Student: How does a nanobody grip a site where greasy and aromatic side chains lie among charged ones, which are costly to strip of water? The target is DnaJ homolog subfamily C member 13 from Culex pipiens, possibly just one domain.

Target: MASATAASAASGARENVDLECFLVTKHSWKGKYKRIFSIGSTGVSTYNLDKFDLTNRWQYNEVVSVLPNKSGNTAYEFVLNLRKDKKVDTIKLSSEYRSEILTSLLKYYKEFSDKPKHITVRTGSA

Starting nanobody: QVQLVESGGGLVQAEGSLRLSCLVSGDVFSRSFMGWYRQAPGKQREFVARIVLDEYTKYADSVRGRFTISKDNSKKTLYLQMGSLQPEDTAVYYCRLGPSSSYWGQGTQVTVSS

Folding the sequences together gives this model.
């Protein structure tokens, strides 16, 4: 049978393809920034809205959890917990499309992750 | 796999109009980044227009006011309406899907004569 490399090639996961994009607001200490949040075949990415340049990219194996924010105004907020070099970083986002984002992220994570891990994703129901 | 097929190019007189089409195969068309680029002989490929989320558009300064990007989700087709064409618009025009992917069409030639 084909090697693991050939199996990966058959899955088509080598090059990222943007599958769904959403407008989000990134919340940081310095302020709020509009971003395009892209869910793709290898992971998730953010782009600035003004120049459409890549601002961040994470592979699916770097995503620890994606959760609705429980504190404050949570109607549109969600949190990405991401692993970088054994550290977990937290990115706070908001979007009127929060439910769709969480649902699509779970769908594509399950479809395209090479090694599905335990990941906690809630789609806005209690 | 995703495939992009451009059409609608041709020879047109200055001040004329053309509409380019880009048919996208697959289910990745909606809610994606899509754009048009062009390459004149001996020059680097340059940005022309981009549409994101069916709404956010950006144009190169050289085409703003003359070109309009749009899409029809039911036909999975990206359009570029080109008006007030000038000889310097002569180029091969390429459709592109997503800023993070390398999916390009094969291009369609637009030639604007004086």
């Amino acid at each position: 049978m084909a090697s693991a490399t050939a199996a990966s090639a058959a899955s088509g996961a080598r090059e990222n393809v943007d599958l769904e994009c959403f407008l989000v607001t990134k919340h940081s200490w310095k302020g709020k920034y509009k971003r395009i949040f892209s869910i793709g075949s290898t992971g998730v990415s953010t782009y600035n809205l003004d120049k459409f340049d890549l601002t961040n990219r994470w592979q699916y194996n770097e995503v620890v959890s994606v959760l609705p924010n429980k504190s404050g105004n949570t109607a549109y907020e969600f949190v990405l917990n991401l692993r970088k070099d054994k550290k977990v970083d937290t990115i706070k986002l908001s979007s009127e499309y929060r439910s769709e984002i969480l649902t699509s992220l779970l769908k594509y994570y399950k479809e395209f992750s090479d090694k599905p891990k335990h990941i906690t994703v809630r789609t806005g129901s209690a | 796999q995703v495939q992009l097929v451009e059409s609608g190019g041709g020879l047109v007189q200055a001040e004329g109009s053309l509409r380019l089409s880009c048919l996208v195969s697959g289910d990745v068309f909606s809610r994606s980044f899509m754009g048009w680029y062009r390459q004149a002989p001996g020059k680097q490929r340059e940005f022309v227009a981009r549409i994101v989320l069916d709404e956010y558009t950006k144009y190169a300064d050289s085409v703003r006011g003359r070109f309009t990007i749009s899409k029809d989700n039911s036909k999975k087709t990206l359009y570029l309406q080109m008006g007030s064409l000038q000889p310097e618009d002569t180029a091969v025009y390429y459709c592109r899907l997503g800023p993070s992917s390398s999916y390009w069409g094969q291009g369609t030639q637009v030639t604007v004569s004086s």

Tutor: It has to balance burying nonpolar surface against satisfying polar groups. Every structure and outcome here is computed, and none is measured. Numbering runs sequentially along each chain, without an antibody scheme, and each variant builds on the best design so far.

Student: Binder G98, in CDR3, grazes target D18. Does G98R reduce affinity?

Tutor: Yes, it reduces predicted affinity, so glycine stays. No reliable pose emerges, though arginine may simply lack room.

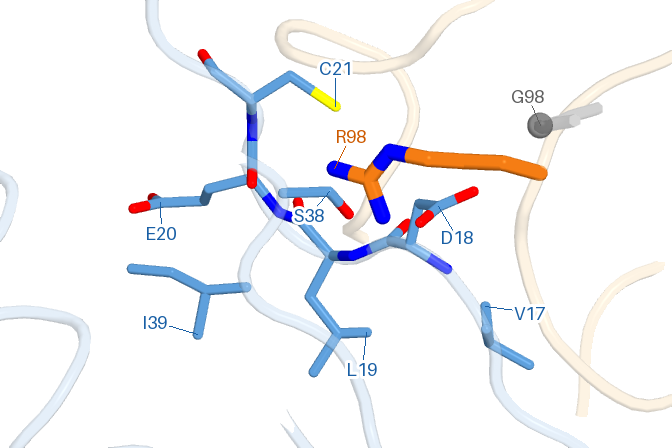
G98R laid onto the earlier pose near target D18, L19 and C21, with the old side chain gray, the new orange and target residues blue. Here and below, any dashes link polar atoms that lie close in one sampled model; the discussion ignores those that don't recur across predictions.

Student: Binder K58 rests on target F52, P99 on target D18 and Y47, and S101 skims target E15 through D18. What is your verdict on K58L, P99L and S101A together?

Tutor: A predicted help, and all three carry forward. In a shifted pose, L58 meets target K51 and F52, L99 keeps Y47, and A101 touches A9 and E15 while forming a backbone hydrogen bond with N16. Added nonpolar contact may contribute, but no single edit can take the credit.

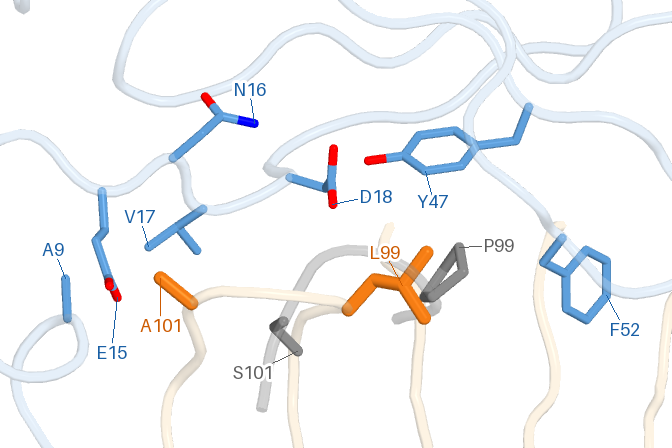
S101A and P99L with target A9, E15, N16 and Y47.

Student: Binder F33 contacts target D18, C21, I36, Y47 and F52. Binder S100 bonds to target N16's backbone, and S102 brushes target A7 through A9. Do F33L, S100A and S102Y impair binding?

Tutor: Yes, predicted binding is severely impaired, with no dependable pose. Losing the well-connected ring is a plausible cause, although the edits aren't separated.

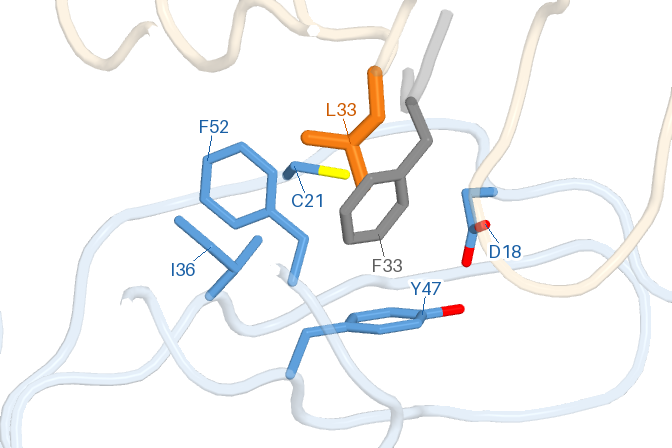
F33L among target D18, C21, I36, Y47 and F52.

Student: Binder S32, in CDR1, hydrogen-bonds to target L19's backbone. If S32A were made, would binding suffer?

Tutor: No, it is predicted to improve, and the edit is kept. Alanine only grazes target D18 and L19, while binder V28 regains contact with L19. Perhaps serine's bond does not repay the cost of dehydrating its hydroxyl.

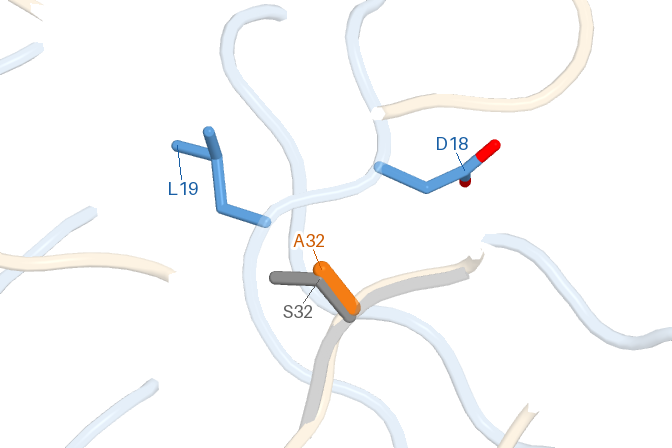
S32A beside target D18 and L19.

Student: Binder R31, next door, lies against target E20, C21, F22 and Y97 and hydrogen-bonds to C21's backbone. Is R31S deleterious?

Tutor: Yes, strongly so in the prediction. The pose moves and serine holds no steady contact, suggesting that arginine's reach helps anchor CDR1.

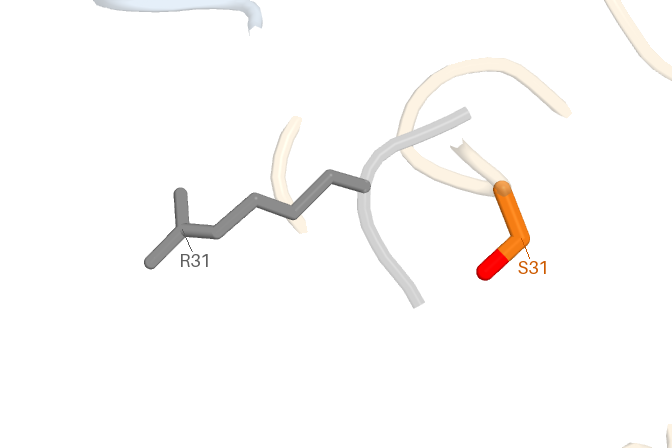
R31S, with the old binder laid onto the new pose.

Student: Binder M34, also in CDR1, has no stable target contact. Does M34L reduce affinity?

Tutor: No, it raises predicted affinity and carries forward. Leucine has no stable contact either, so the contacts don't explain the gain.

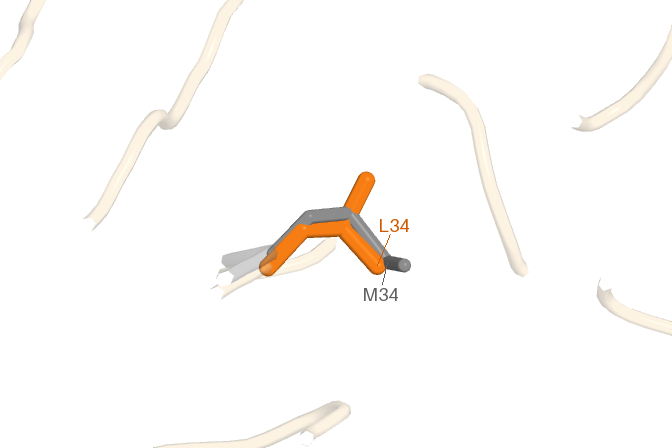
M34L, with no target residue near enough to draw.

Student: Binder L58 touches target K51 and F52, L99 touches target Y47, and S102 skims target A7. Are L58Y, L99S and S102G a help, a hindrance or neither?

Tutor: Neither, by the prediction, so they aren't adopted. The pose shifts, with Y58 hydrogen-bonding to target L49's backbone and S99 to target D18 and Y47. These bonds may merely replace bonds to water.

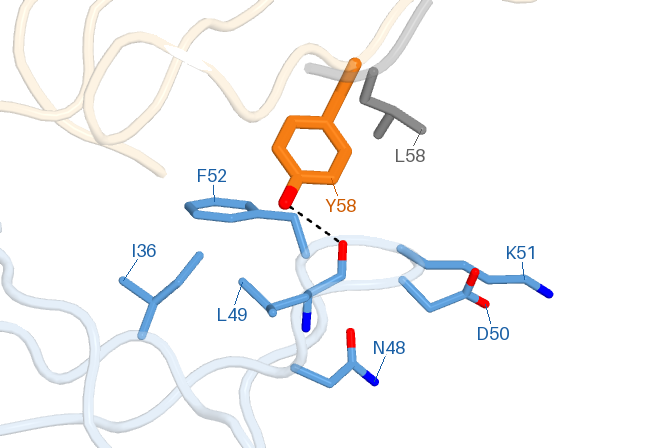
L58Y near target L49, K51 and F52.

Student: Binder R31 still spans target E20, C21, F22 and Y97. Does R31M impair binding?

Tutor: Yes, modelled binding is badly impaired, and the pose is uncertain. Methionine is long but lacks arginine's charge and side-chain hydrogen-bond donors, so length alone seems insufficient.

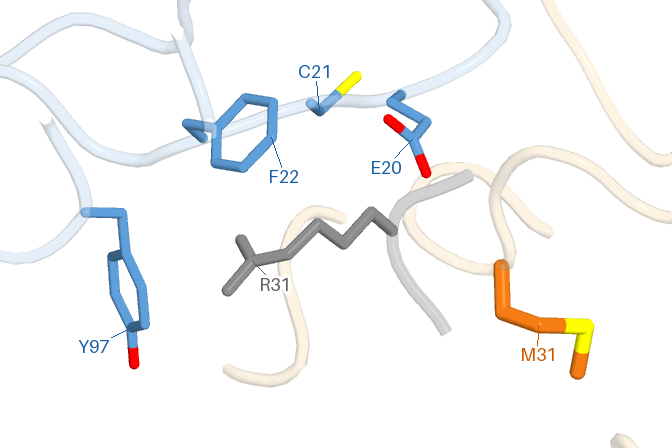
R31M laid onto the earlier pose beside target E20, C21, F22 and Y97.

Student: Binder V28, in CDR1, leans on target L19. Would binding suffer with V28T?

Tutor: No, it is expected to hold steady, and valine stays. Threonine keeps that contact, probably because it has a similar branched shape.

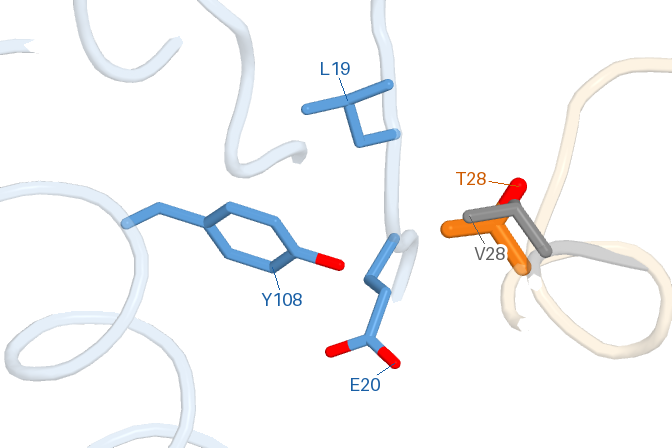
V28T with target L19, E20 and Y108.

Student: Binder S102, in CDR3, just reaches target A7. Is S102G alone deleterious?

Tutor: No, it is predicted to be advantageous and joins the best design so far. Glycine grazes target V17, and binder S100 and A101 lose their hydrogen bonds to target N16. The contacts offer no clear explanation, though glycine may let the loop relax.

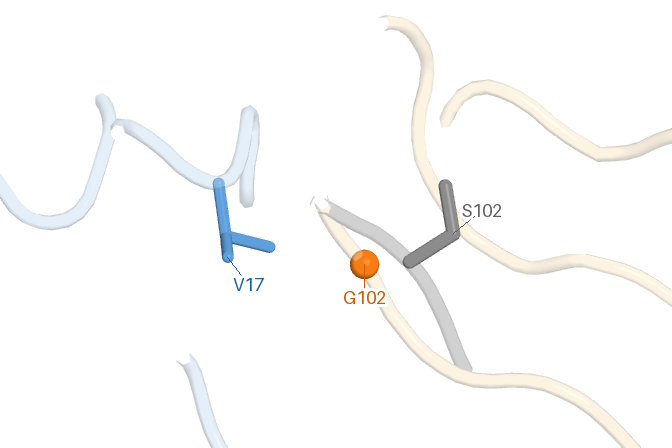
S102G beside target V17.

Student: Binder F33, in CDR1, sits among target D18, C21, I36, Y47 and F52. Does F33N reduce affinity?

Tutor: Yes, predicted affinity falls sharply. Asparagine only brushes target D18 and C21, and is probably too small and polar to replace the ring.

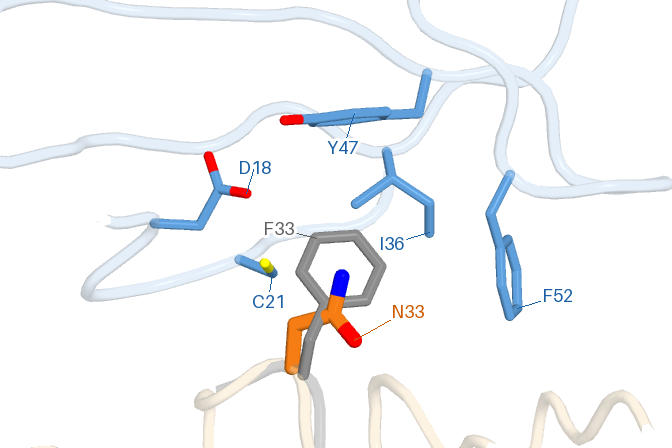
F33N with target D18, C21, I36, Y47 and F52.

Student: And your verdict on F33D, replacing the same ring in that patch?

Tutor: A large predicted hindrance, with no trustworthy pose. Aspartate likely gives up the same packing while bringing negative charge near target D18.

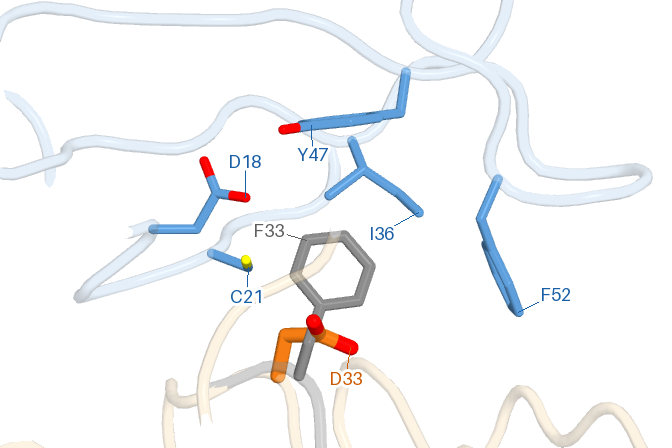
F33D with target D18, C21, I36, Y47 and F52.

Student: Binder T57, in CDR2, lightly touches target F52. Does T57V impair binding?

Tutor: No, predicted binding is left intact, and threonine stays. The pose shifts but the contact remains marginal, so the hydroxyl seems to matter little.

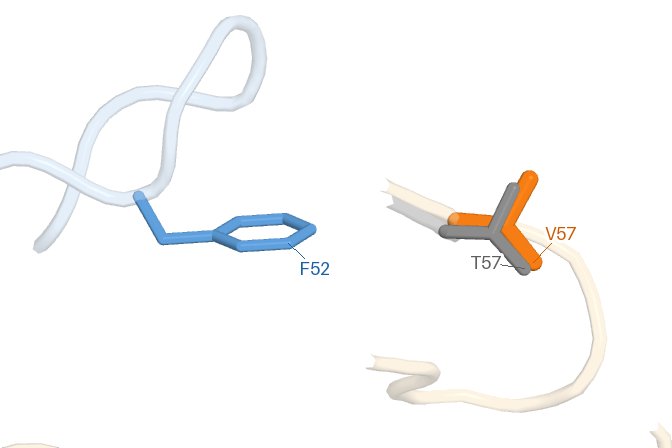
T57V near target F52.

Student: Binder R31 lies along target E20 through F22 and Y97, A32 grazes target L19, and A101 meets target E15. Would binding suffer with R31F, A32W and A101R?

Tutor: Yes, it is predicted to suffer greatly, and no convincing pose appears. Losing R31 could suffice, but crowding from the other edits may contribute.

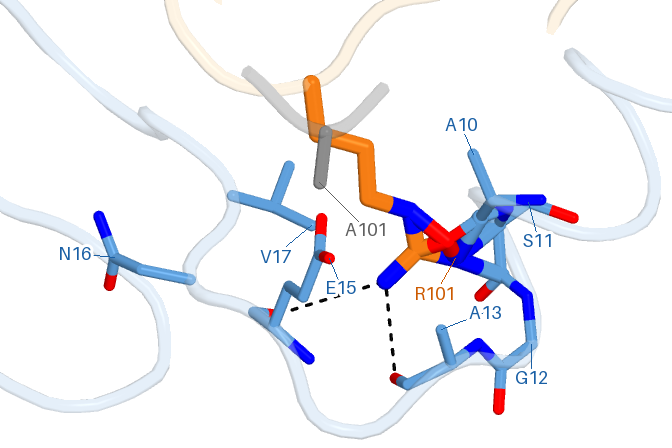
A101R near target E15, N16 and V17.

Student: Binder V28 now skims target L19 and Y108, R31 keeps its contacts around target C21, and R50 rests on target F52. Are V28D, R31H and R50P deleterious?

Tutor: Yes, heavily so in the prediction. D28 sits near target E20, a like charge. H31 keeps the backbone pairing with target C21 but loses Y97, and P50 still meets target F52. The pose moves, and binder F33 loses target D18 and Y47. Repulsion and lost anchoring are both plausible, but blame can't be divided.

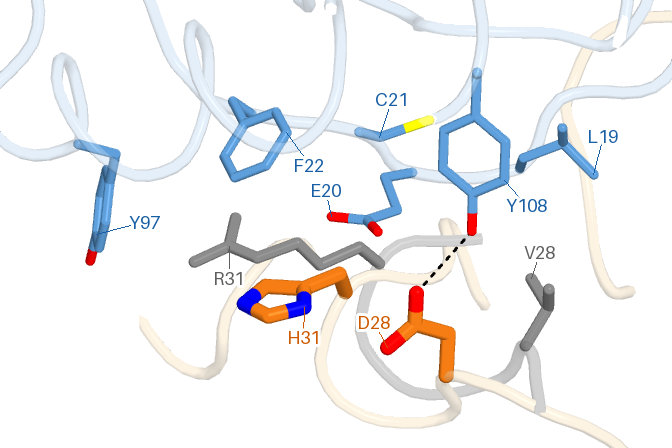
R31H and V28D with target L19, E20, C21 and F22.

Student: Binder S100, in CDR3, now only brushes target N16 and R57. Does S100E reduce affinity?

Tutor: No, predicted affinity is about unchanged, so serine stays. Glutamate forms a salt bridge with target R57 in a shifted pose, but the cost of dehydrating the charges may cancel the benefit.

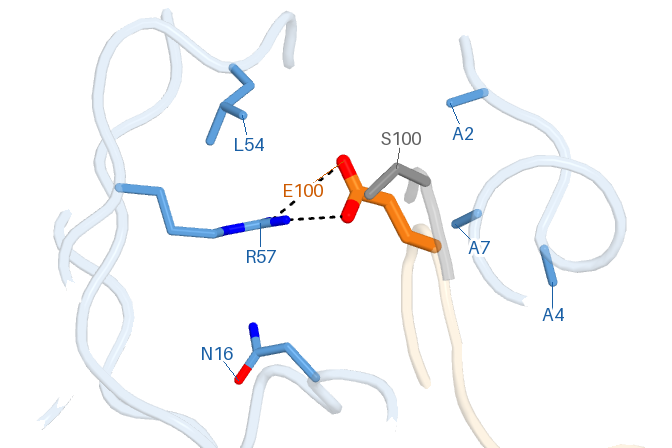
S100E near target N16 and R57.

Student: Binder R31 contacts target E20, C21, F22 and Y97 as before. What is your verdict on R31S with M34L and S102G in place?

Tutor: A large predicted hindrance again. The pose shifts, though this time serine touches target E20 and keeps the backbone pairing with C21. That pairing apparently cannot make up for arginine's side chain.

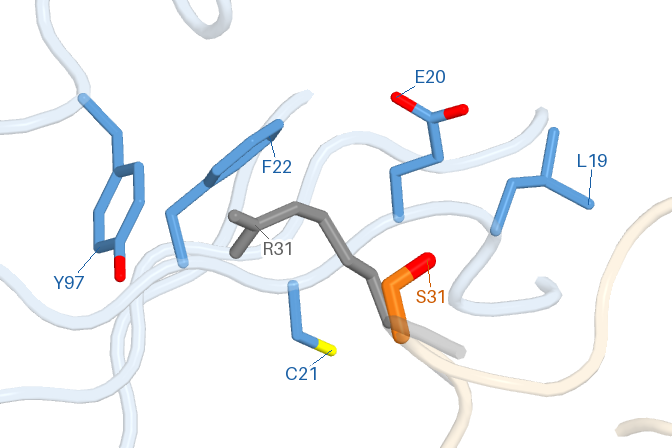
R31S beside target E20, C21, F22 and Y97.

Student: Which design comes out best overall?

Tutor: The one carrying S32A, M34L, K58L, P99L, S101A and S102G. It is predicted to bind far better than the start, with a confidently modelled interface.

Its sequence: QVQLVESGGGLVQAEGSLRLSCLVSGDVFSRAFLGWYRQAPGKQREFVARIVLDEYTLYADSVRGRFTISKDNSKKTLYLQMGSLQPEDTAVYYCRLGLSAGYWGQGTQVTVSS

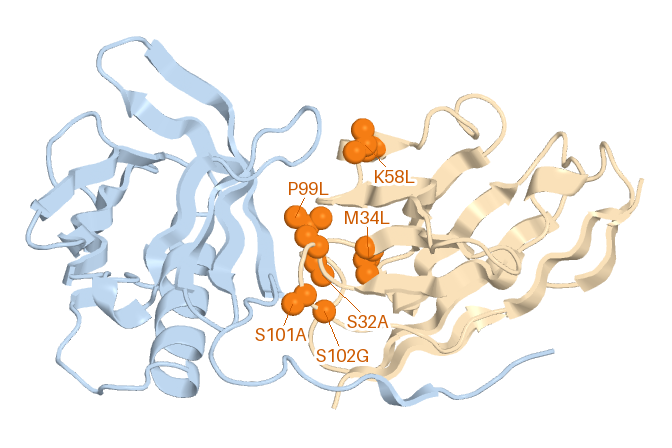
The final complex, with the target pale blue, the binder pale orange and side chains that differ from the start as orange spheres.

Student: So what does this target want from a binder?

Tutor: The predictions favor two CDR1 anchors: arginine at 31, lying along target E20, F22 and Y97 and bonding to C21's backbone, and phenylalanine at 33, against target C21, I36, Y47 and F52. In CDR2, binder R50, V52, Y56 and L58 gather around target F52, while binder L53 covers target C21 through L23, though none of these is tested alone. In CDR3, binder L99 meets target Y47 and A101 meets target E15, both favored as part of a group with L58.

They also favor small residues, alanine at binder 32 and glycine at 98 and 102, plus leucine at 34. They disfavor replacing either anchor or putting arginine at 98, and the variants that add polar bonds from Y58, S99 or E100 bring no clear gain.